# Editing a helical minibinder against integration host factor subunit beta

The binder covered a hydrophobic patch spanning helices and strands of its target, integration host factor subunit beta, with arginines and lysines around the rim. All structures and binding effects here were computed, not measured.

Target: MNLRKEDIVRDIASETGLSMVETKAVVNAFMSKIIEGIRTGKRIELRGFGVFTSRMRKERVARNPKTGKKLNVPACMVPVFKPSKTLRKTVGSKH

Starting binder: SEYEGLSLEEITEMLQEAMEDGDREAFNEGMRALRELIENSEDEAIVNTGLLHFFIYKEFGEELFAAIAAAEAAAEAEQ

Folding the sequences together gives this model.
């Protein structure tokens, strides 16, 4: 399976009966809202699905495991997802 | 695969740790594991959740590792 956004848009358009243009616009806007929310430290709740948040990591020095050289890891937002109770039984269980 | 049987939760922890450590190889391994989970799962909830995670982590990971590479290049240019 090809994990290209275009293929996902095509599948959604086929299943909903929407045009490719409309579907692409909605999917892109949805993804942009989630990404922007995470980037700005917001809590994004998708009822029945889960919550996206972020963990702010400050700039730090780490060691390149291949070369042993120090590298500067810049400040970044790390995405964090907490699934809803229903979804957690599916995505988090090893049992 | 060498990461067989990993859950979506375990894979996202791998990705988070790789980003925190600035470890591109570990991040690429996590993204590969995520792709395989999505491709091999028959559970629509796992596939849909996994796809959302894939594109989110791809966006933030690519940004981070590009910034690391740029910082390293700038430091070497000063020598």
């Amino acid at each position: 399976m090809n994990l290209r956004k275009e293929d996902i848009v095509r599948d959604i358009a086929s299943e909903t009966g929407l045009s490719m243009v409309e579907t692409k616009a909605v999917v892109n806007a949805f993804m942009s809202k989630i990404i922007e929310g995470i980037r700005t430290g917001k809590r994004i709740e998708l009822r029945g699905f889960g919550v996206f948040t972020s963990r702010m990591r400050k700039e730090r020095v780490a060691r390149n495991p291949k070369t042993g050289k120090k590298l500067n890891v810049p400040a970044c937002m790390v995405p964090v997802f907490k699934p809803s109770k229903t979804l957690r039984k599916t995505v988090g269980s090893k049992h | 695969s060498e990461y067989e049987g990993l859950s979506l939760e375990e894979i996202t922890e791998m990705l988070q740790e790789a980003m925190e450590d600035g470890d591109r190889e570990a991040f690429n391994e996590g993204m590969r594991a995520l792709r395989e989970l999505i491709e091999n799962s028959e559970d629509e909830a796992i596939v849909n959740t996994g796809l959302l995670h894939f594109f989110i982590y791809k966006e933030f990971g690519e940004e981070l590792f590009a910034a690391i590479a740029a910082a390293e290049a700038a430091a070497e240019a000063e020598q």

The binder had three helices, and the third lay across target M31, I34, I35, I38, F49, F52 and P79. Each mutant was compared with the reference, the best design up to that point. Edits always name binder residues.

## Mutant 1

The binder carrying S7M+Q16M+Y57V matched the starting reference in predicted binding and was not kept. Loop residue M7 found no lasting partner. In helix 1, M16 traded target V78 for V80, while V57 in helix 3 lost touch with the target. Both gave up hydrogen bonds to the target P79 backbone, though new packing elsewhere may have compensated.

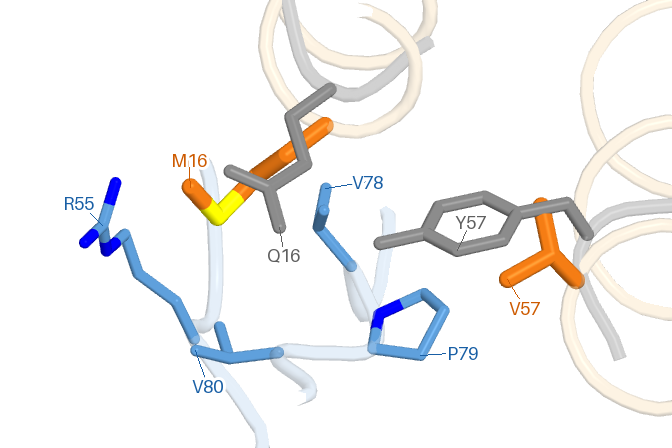
Q16M and Y57V near target V78, P79 and V80, with old side chains gray, new ones orange and target residues blue. Dashes in these pictures mark polar contacts in a single prediction; the text goes by what most predictions agree on, which may be fewer bonds.

## Mutant 2

Predicted affinity for T49A was essentially unaltered, and the reference stood. This helix 3 residue still touched target F49 and exchanged V91 for L87, suggesting that its hydroxyl was dispensable.

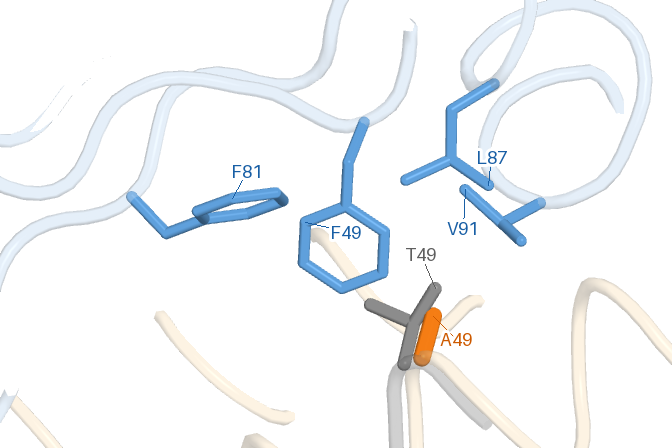
T49A among target F49, F81, L87 and V91.

## Mutant 3

E20L probably left the binder gripping more tightly, according to the prediction, and became the reference. The helix 1 glutamate had formed a salt bridge with target R55. Leucine instead lay against R55, R57 and V78, and its backbone hydrogen-bonded to R57 as well as R60. Arginine has a nonpolar stem, and covering such stems apparently outweighed the lost charge pair.

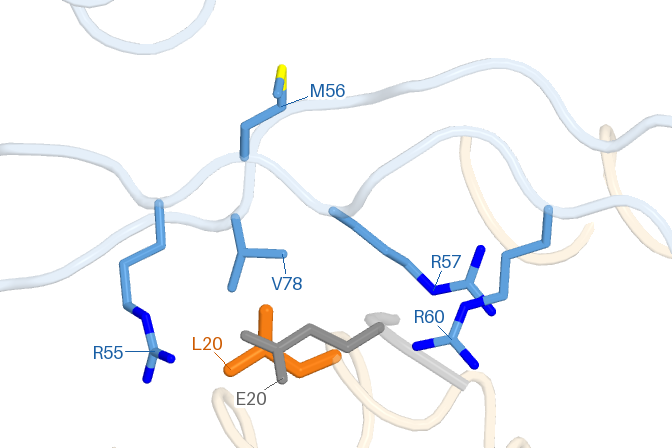
E20L beside target R55, R57, R60 and V78.

## Mutant 4

S7T+M19A+A75D pushed predicted binding sharply downward and was discarded. No reliable complex emerged. Previously, loop residue S7 had touched target G92, M19 in helix 1 had covered V78 and P79, and A75 in helix 3 had met L71. Shortening the methionine could have mattered, but no edit was isolated.

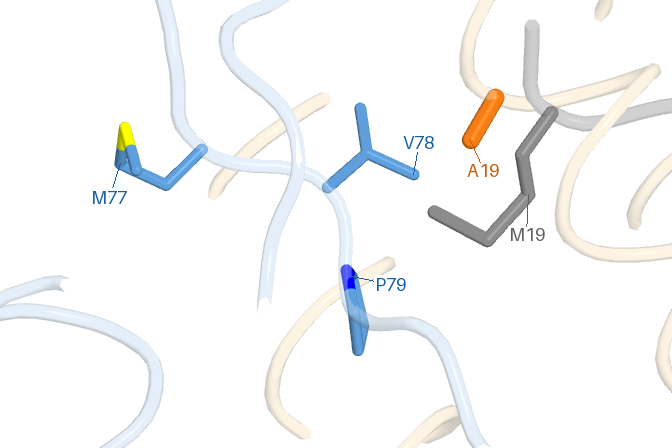
M19A next to target M77, V78 and P79.

## Mutant 5

The binder carrying Q16T+R35E roughly equalled the reference in modelled binding and was set aside. In helix 1, T16 kept target V78, released V80 and hydrogen-bonded to the P79 backbone. Position 35 in helix 2 touched target L3 with either charge, suggesting that charge mattered little there.

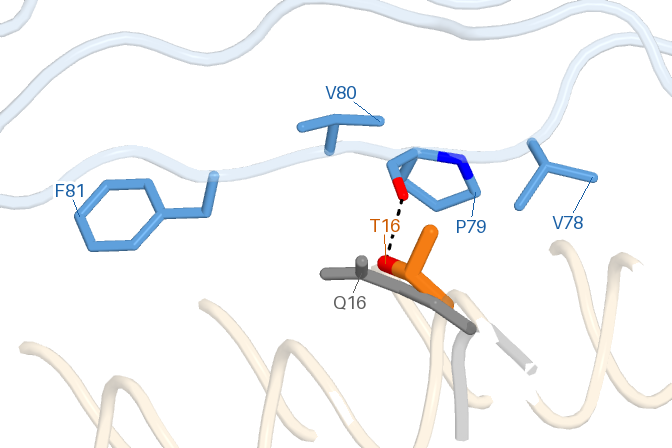
Q16T alongside target V78, P79 and V80.

## Mutant 6

Predicted affinity for N48A+F55Q improved, and both helix 3 edits joined E20L in the reference. Position 48 went from no lasting contact to grazing target I8. F55 had pressed against target L3, R4, K5 and I8, whereas Q55 met M31. Binder I38 meanwhile gained target M1 and R4, including a backbone hydrogen bond. Removing the ring may have let the target's N-terminus settle against helix 2, although the edits were not separated.

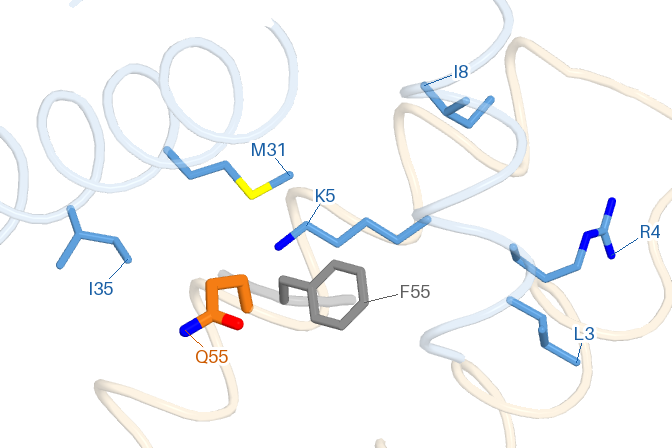
F55Q with target L3, R4, K5, I8 and M31.

## Mutant 7

L8Y+D43S+V47Q probably left binding much looser, as modelled, and was dropped. In helix 1, Y8 reached beyond target V91 to F81, P83 and L87, but binder positions 8 and 9 lost their backbone hydrogen bonds to V91. Q47 in helix 3 exchanged target R4 and I8 for L3, while loop position 43 still only brushed T90. The tyrosine's wider reach may have come at the cost of backbone pairing.

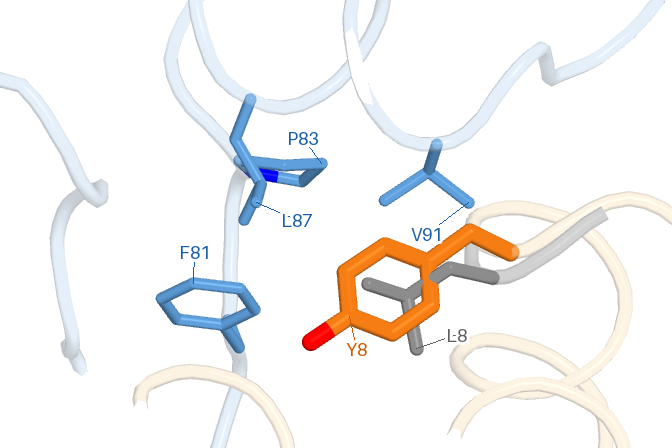
L8Y near target F81, P83, L87 and V91, with the earlier binder overlaid on the new pose.

## Mutant 8

N28D moved predicted binding essentially nowhere and was not kept. Neither side chain at this helix 2 position held a target contact, so the new charge had no evident partner.

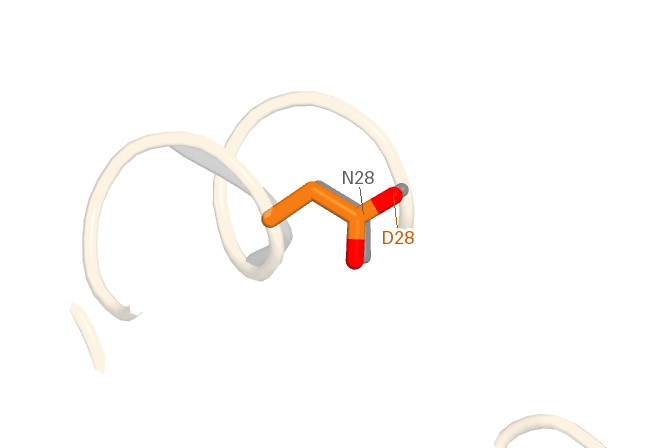
N28D, with no target residue near enough to draw.

## Mutant 9

The binder carrying D21K matched the reference in computed binding and did not replace it. This helix 1 aspartate had only skimmed target R57 and R60, and lysine skimmed R60. The position seemed too peripheral for a charge reversal to register.

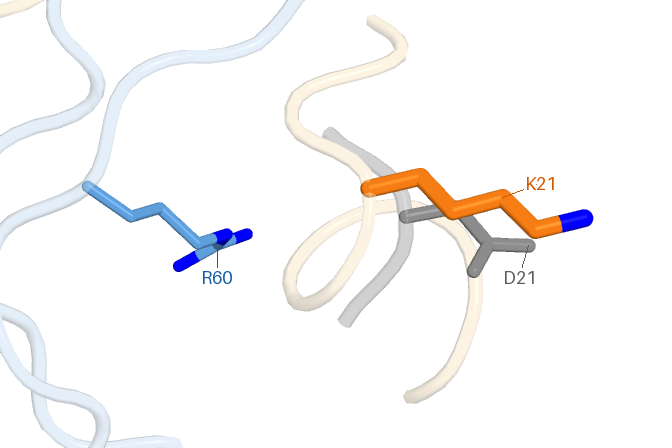
D21K near target R60.

## Mutant 10

Predicted affinity for M19D was severely compromised, and the reference stood. Aspartate still touched target V78 but lost the packing on P79 and the backbone hydrogen bond to R57. A short, charged group is a poor cover for valine and proline, so this helix 1 site appeared to need nonpolar reach, consistent with the mutant containing M19A.

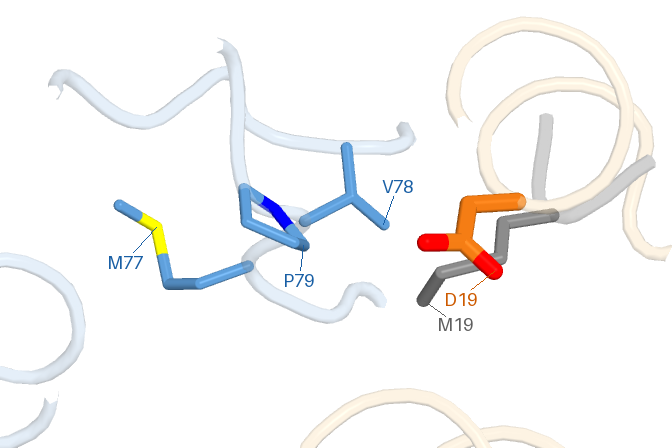
M19D facing target M77, V78 and P79.

## Mutant 11

G22D+I46E+L51I probably tightened binding, by the prediction, and all three edits entered the reference. Loop residue G22 had hardly reached target R57, whereas D22 formed salt bridges with R57 and R60 and touched V73. In helix 3, E46 retained target T90, and I51 kept R4 and K5 but released M1. The new charge pairs were a plausible source of the gain, though D22 was never tested alone.

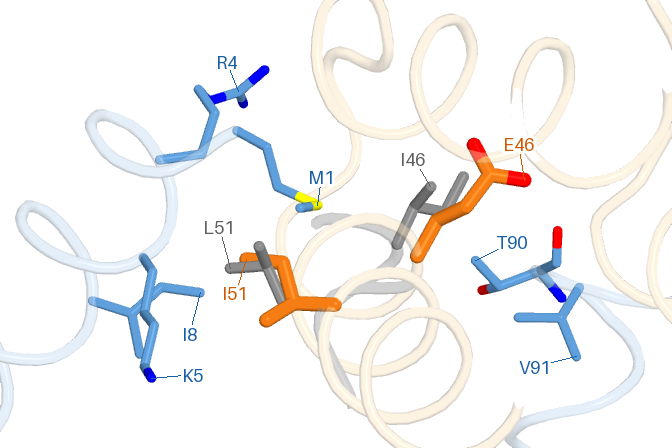
L51I and I46E with target M1, R4, K5 and T90.

## Mutant 12

L8I+F60Y drove predicted binding far downward and was discarded, with no dependable pose. L8 in helix 1 had rested on target V91, and F60 in helix 3 had nestled among I35, I38, R39, M77 and P79. A hydroxyl might suit that largely nonpolar pocket poorly, but the altered branching at position 8 could also have been responsible.

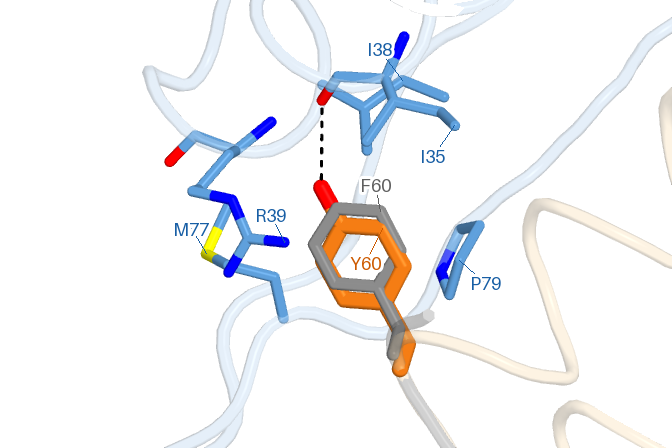
F60Y amid target I35, I38, R39, M77 and P79.

## Mutant 13

The binder carrying L52F+A67I+E72L fell far short of the reference in predicted binding and was dropped. Its placement was uncertain. Along helix 3, L52 had fitted between target M31, I34, F49 and F52, A67 had touched P74, and E72 had touched L71. Crowding by the larger residues at 52 or 67 was one possible cause.

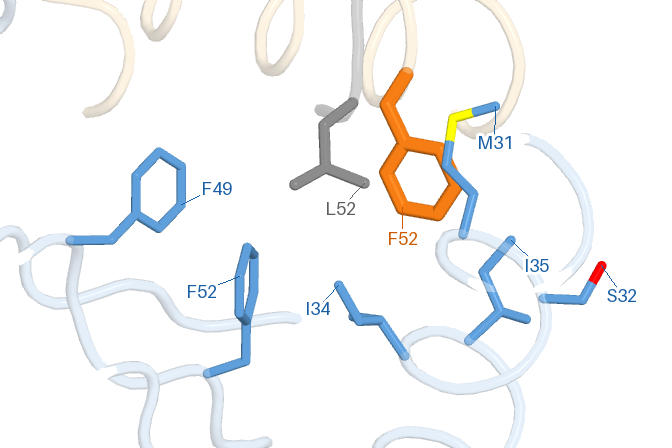
L52F by target M31, I34, F49 and F52, with the mutant overlaid on the earlier pose.

## Mutant 14

Predicted affinity for L20T+S41W was heavily compromised, leaving the reference in place. No credible complex formed. Threonine would offer less cover for target R55 and R57 than the helix 1 leucine had, while tryptophan might disturb the loop where S41 made a backbone hydrogen bond to target R4.

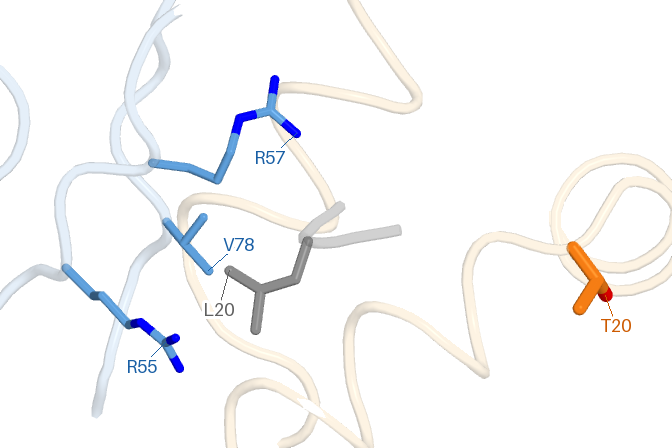
L20T by target R55, R57 and V78, with the mutant overlaid on the earlier pose.

## Mutant 15

D22G+H53L+E59D probably loosened binding, as computed, and was not kept. Restoring the loop glycine removed the salt bridges to target R57 and R60. In helix 3, L53 still met target F52 and F81, and D59 retained I35 and its salt bridge to R39. This supported a role for D22, although binder E9 also lost its hold on target V91 through S93.

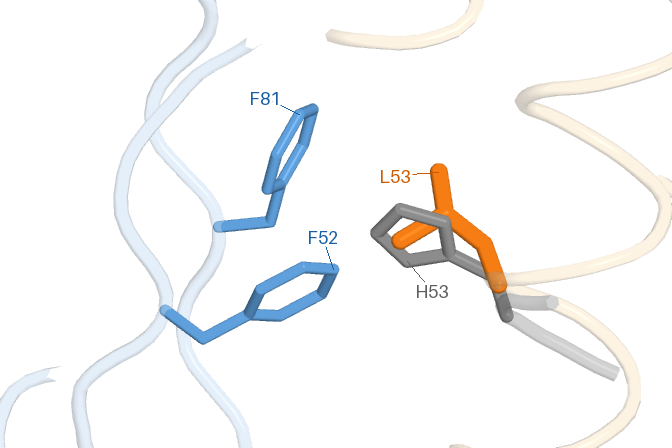
H53L against target F52 and F81.

## Mutant 16

D21S+R35K+I56P sent predicted binding steeply downward and was discarded, without a trustworthy pose. D21 in helix 1 and R35 in helix 2 had only grazed target R60 and M1, respectively, and both positions had tolerated earlier edits. I56 had packed against target I38, F52 and P79. Proline, which lacks a backbone NH and could kink helix 3, was the likeliest cause.

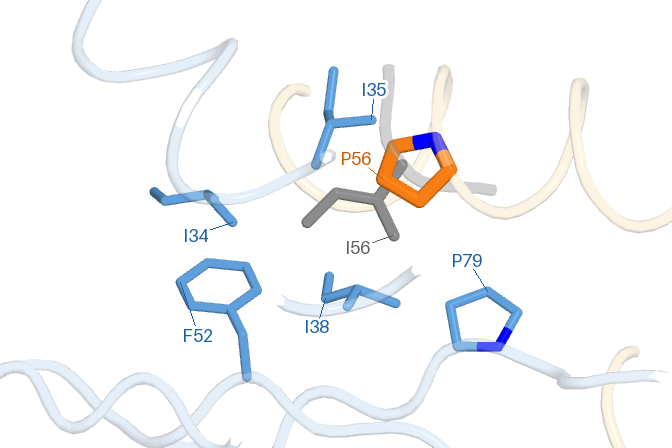
I56P with target I38, F52 and P79.

## Mutant 17

The binder carrying S7Y+E10Q+Q55W greatly underperformed the reference in predicted binding and was dropped. Loop residue Y7 lost its light touch on target V91 through S93, Q10 in helix 1 lost the hydrogen bond to S93, and binder E9 lost its backbone pairing with V91. In helix 3, W55 added target K5 to M31. Either the detachment of helix 1 or the return of a ring at 55 could have contributed.

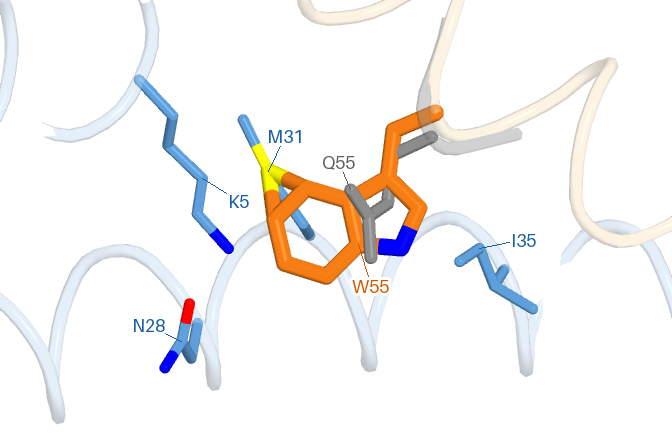
Q55W near target K5, N28, M31 and I35.

## The overall best design

Mutant 11 ranked highest. It carried E20L+G22D+I46E+N48A+L51I+F55Q, had a confidently modelled interface and was predicted to bind far better than the starting design.

Final binder: SEYEGLSLEEITEMLQEAMLDDDREAFNEGMRALRELIENSEDEAEVATGILHFQIYKEFGEELFAAIAAAEAAAEAEQ

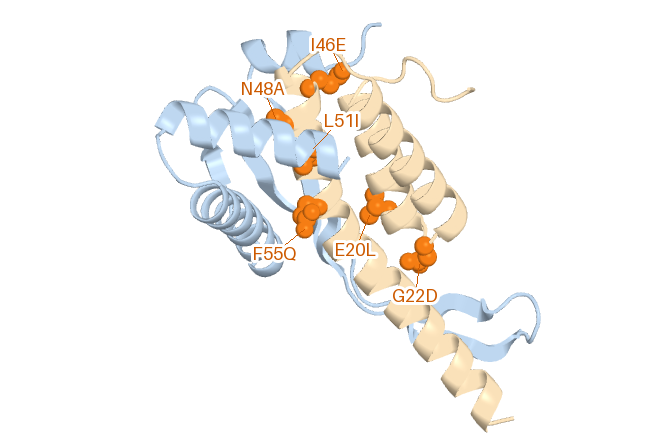
The whole final complex, with the target pale blue, the binder pale orange and side chains that differ from the start as orange spheres.

## What this target wanted

The predictions favored a nonpolar helix 3 face, with binder L52, I56 and F60 covering target M31, I34, I35, I38, F49, F52 and P79, and binder E59 and E63 pairing with target R39 alongside. Near the target's strands, they favored a long nonpolar side chain at binder 19 over V78 and P79, leucine at 20 against R55 and R57, and an acid at 22 facing R57 and R60. Binder L8, E9 and E10 held target V91 through S93, partly through backbone hydrogen bonds.

Binder positions 16, 21, 28, 35 and 49 tolerated some change. The clearest thing to avoid was aspartate at 19. On evidence from combined edits only, the predictions also disfavored replacing L8, enlarging L52, adding a hydroxyl to F60, placing proline at 56, and having an aromatic ring rather than glutamine at 55.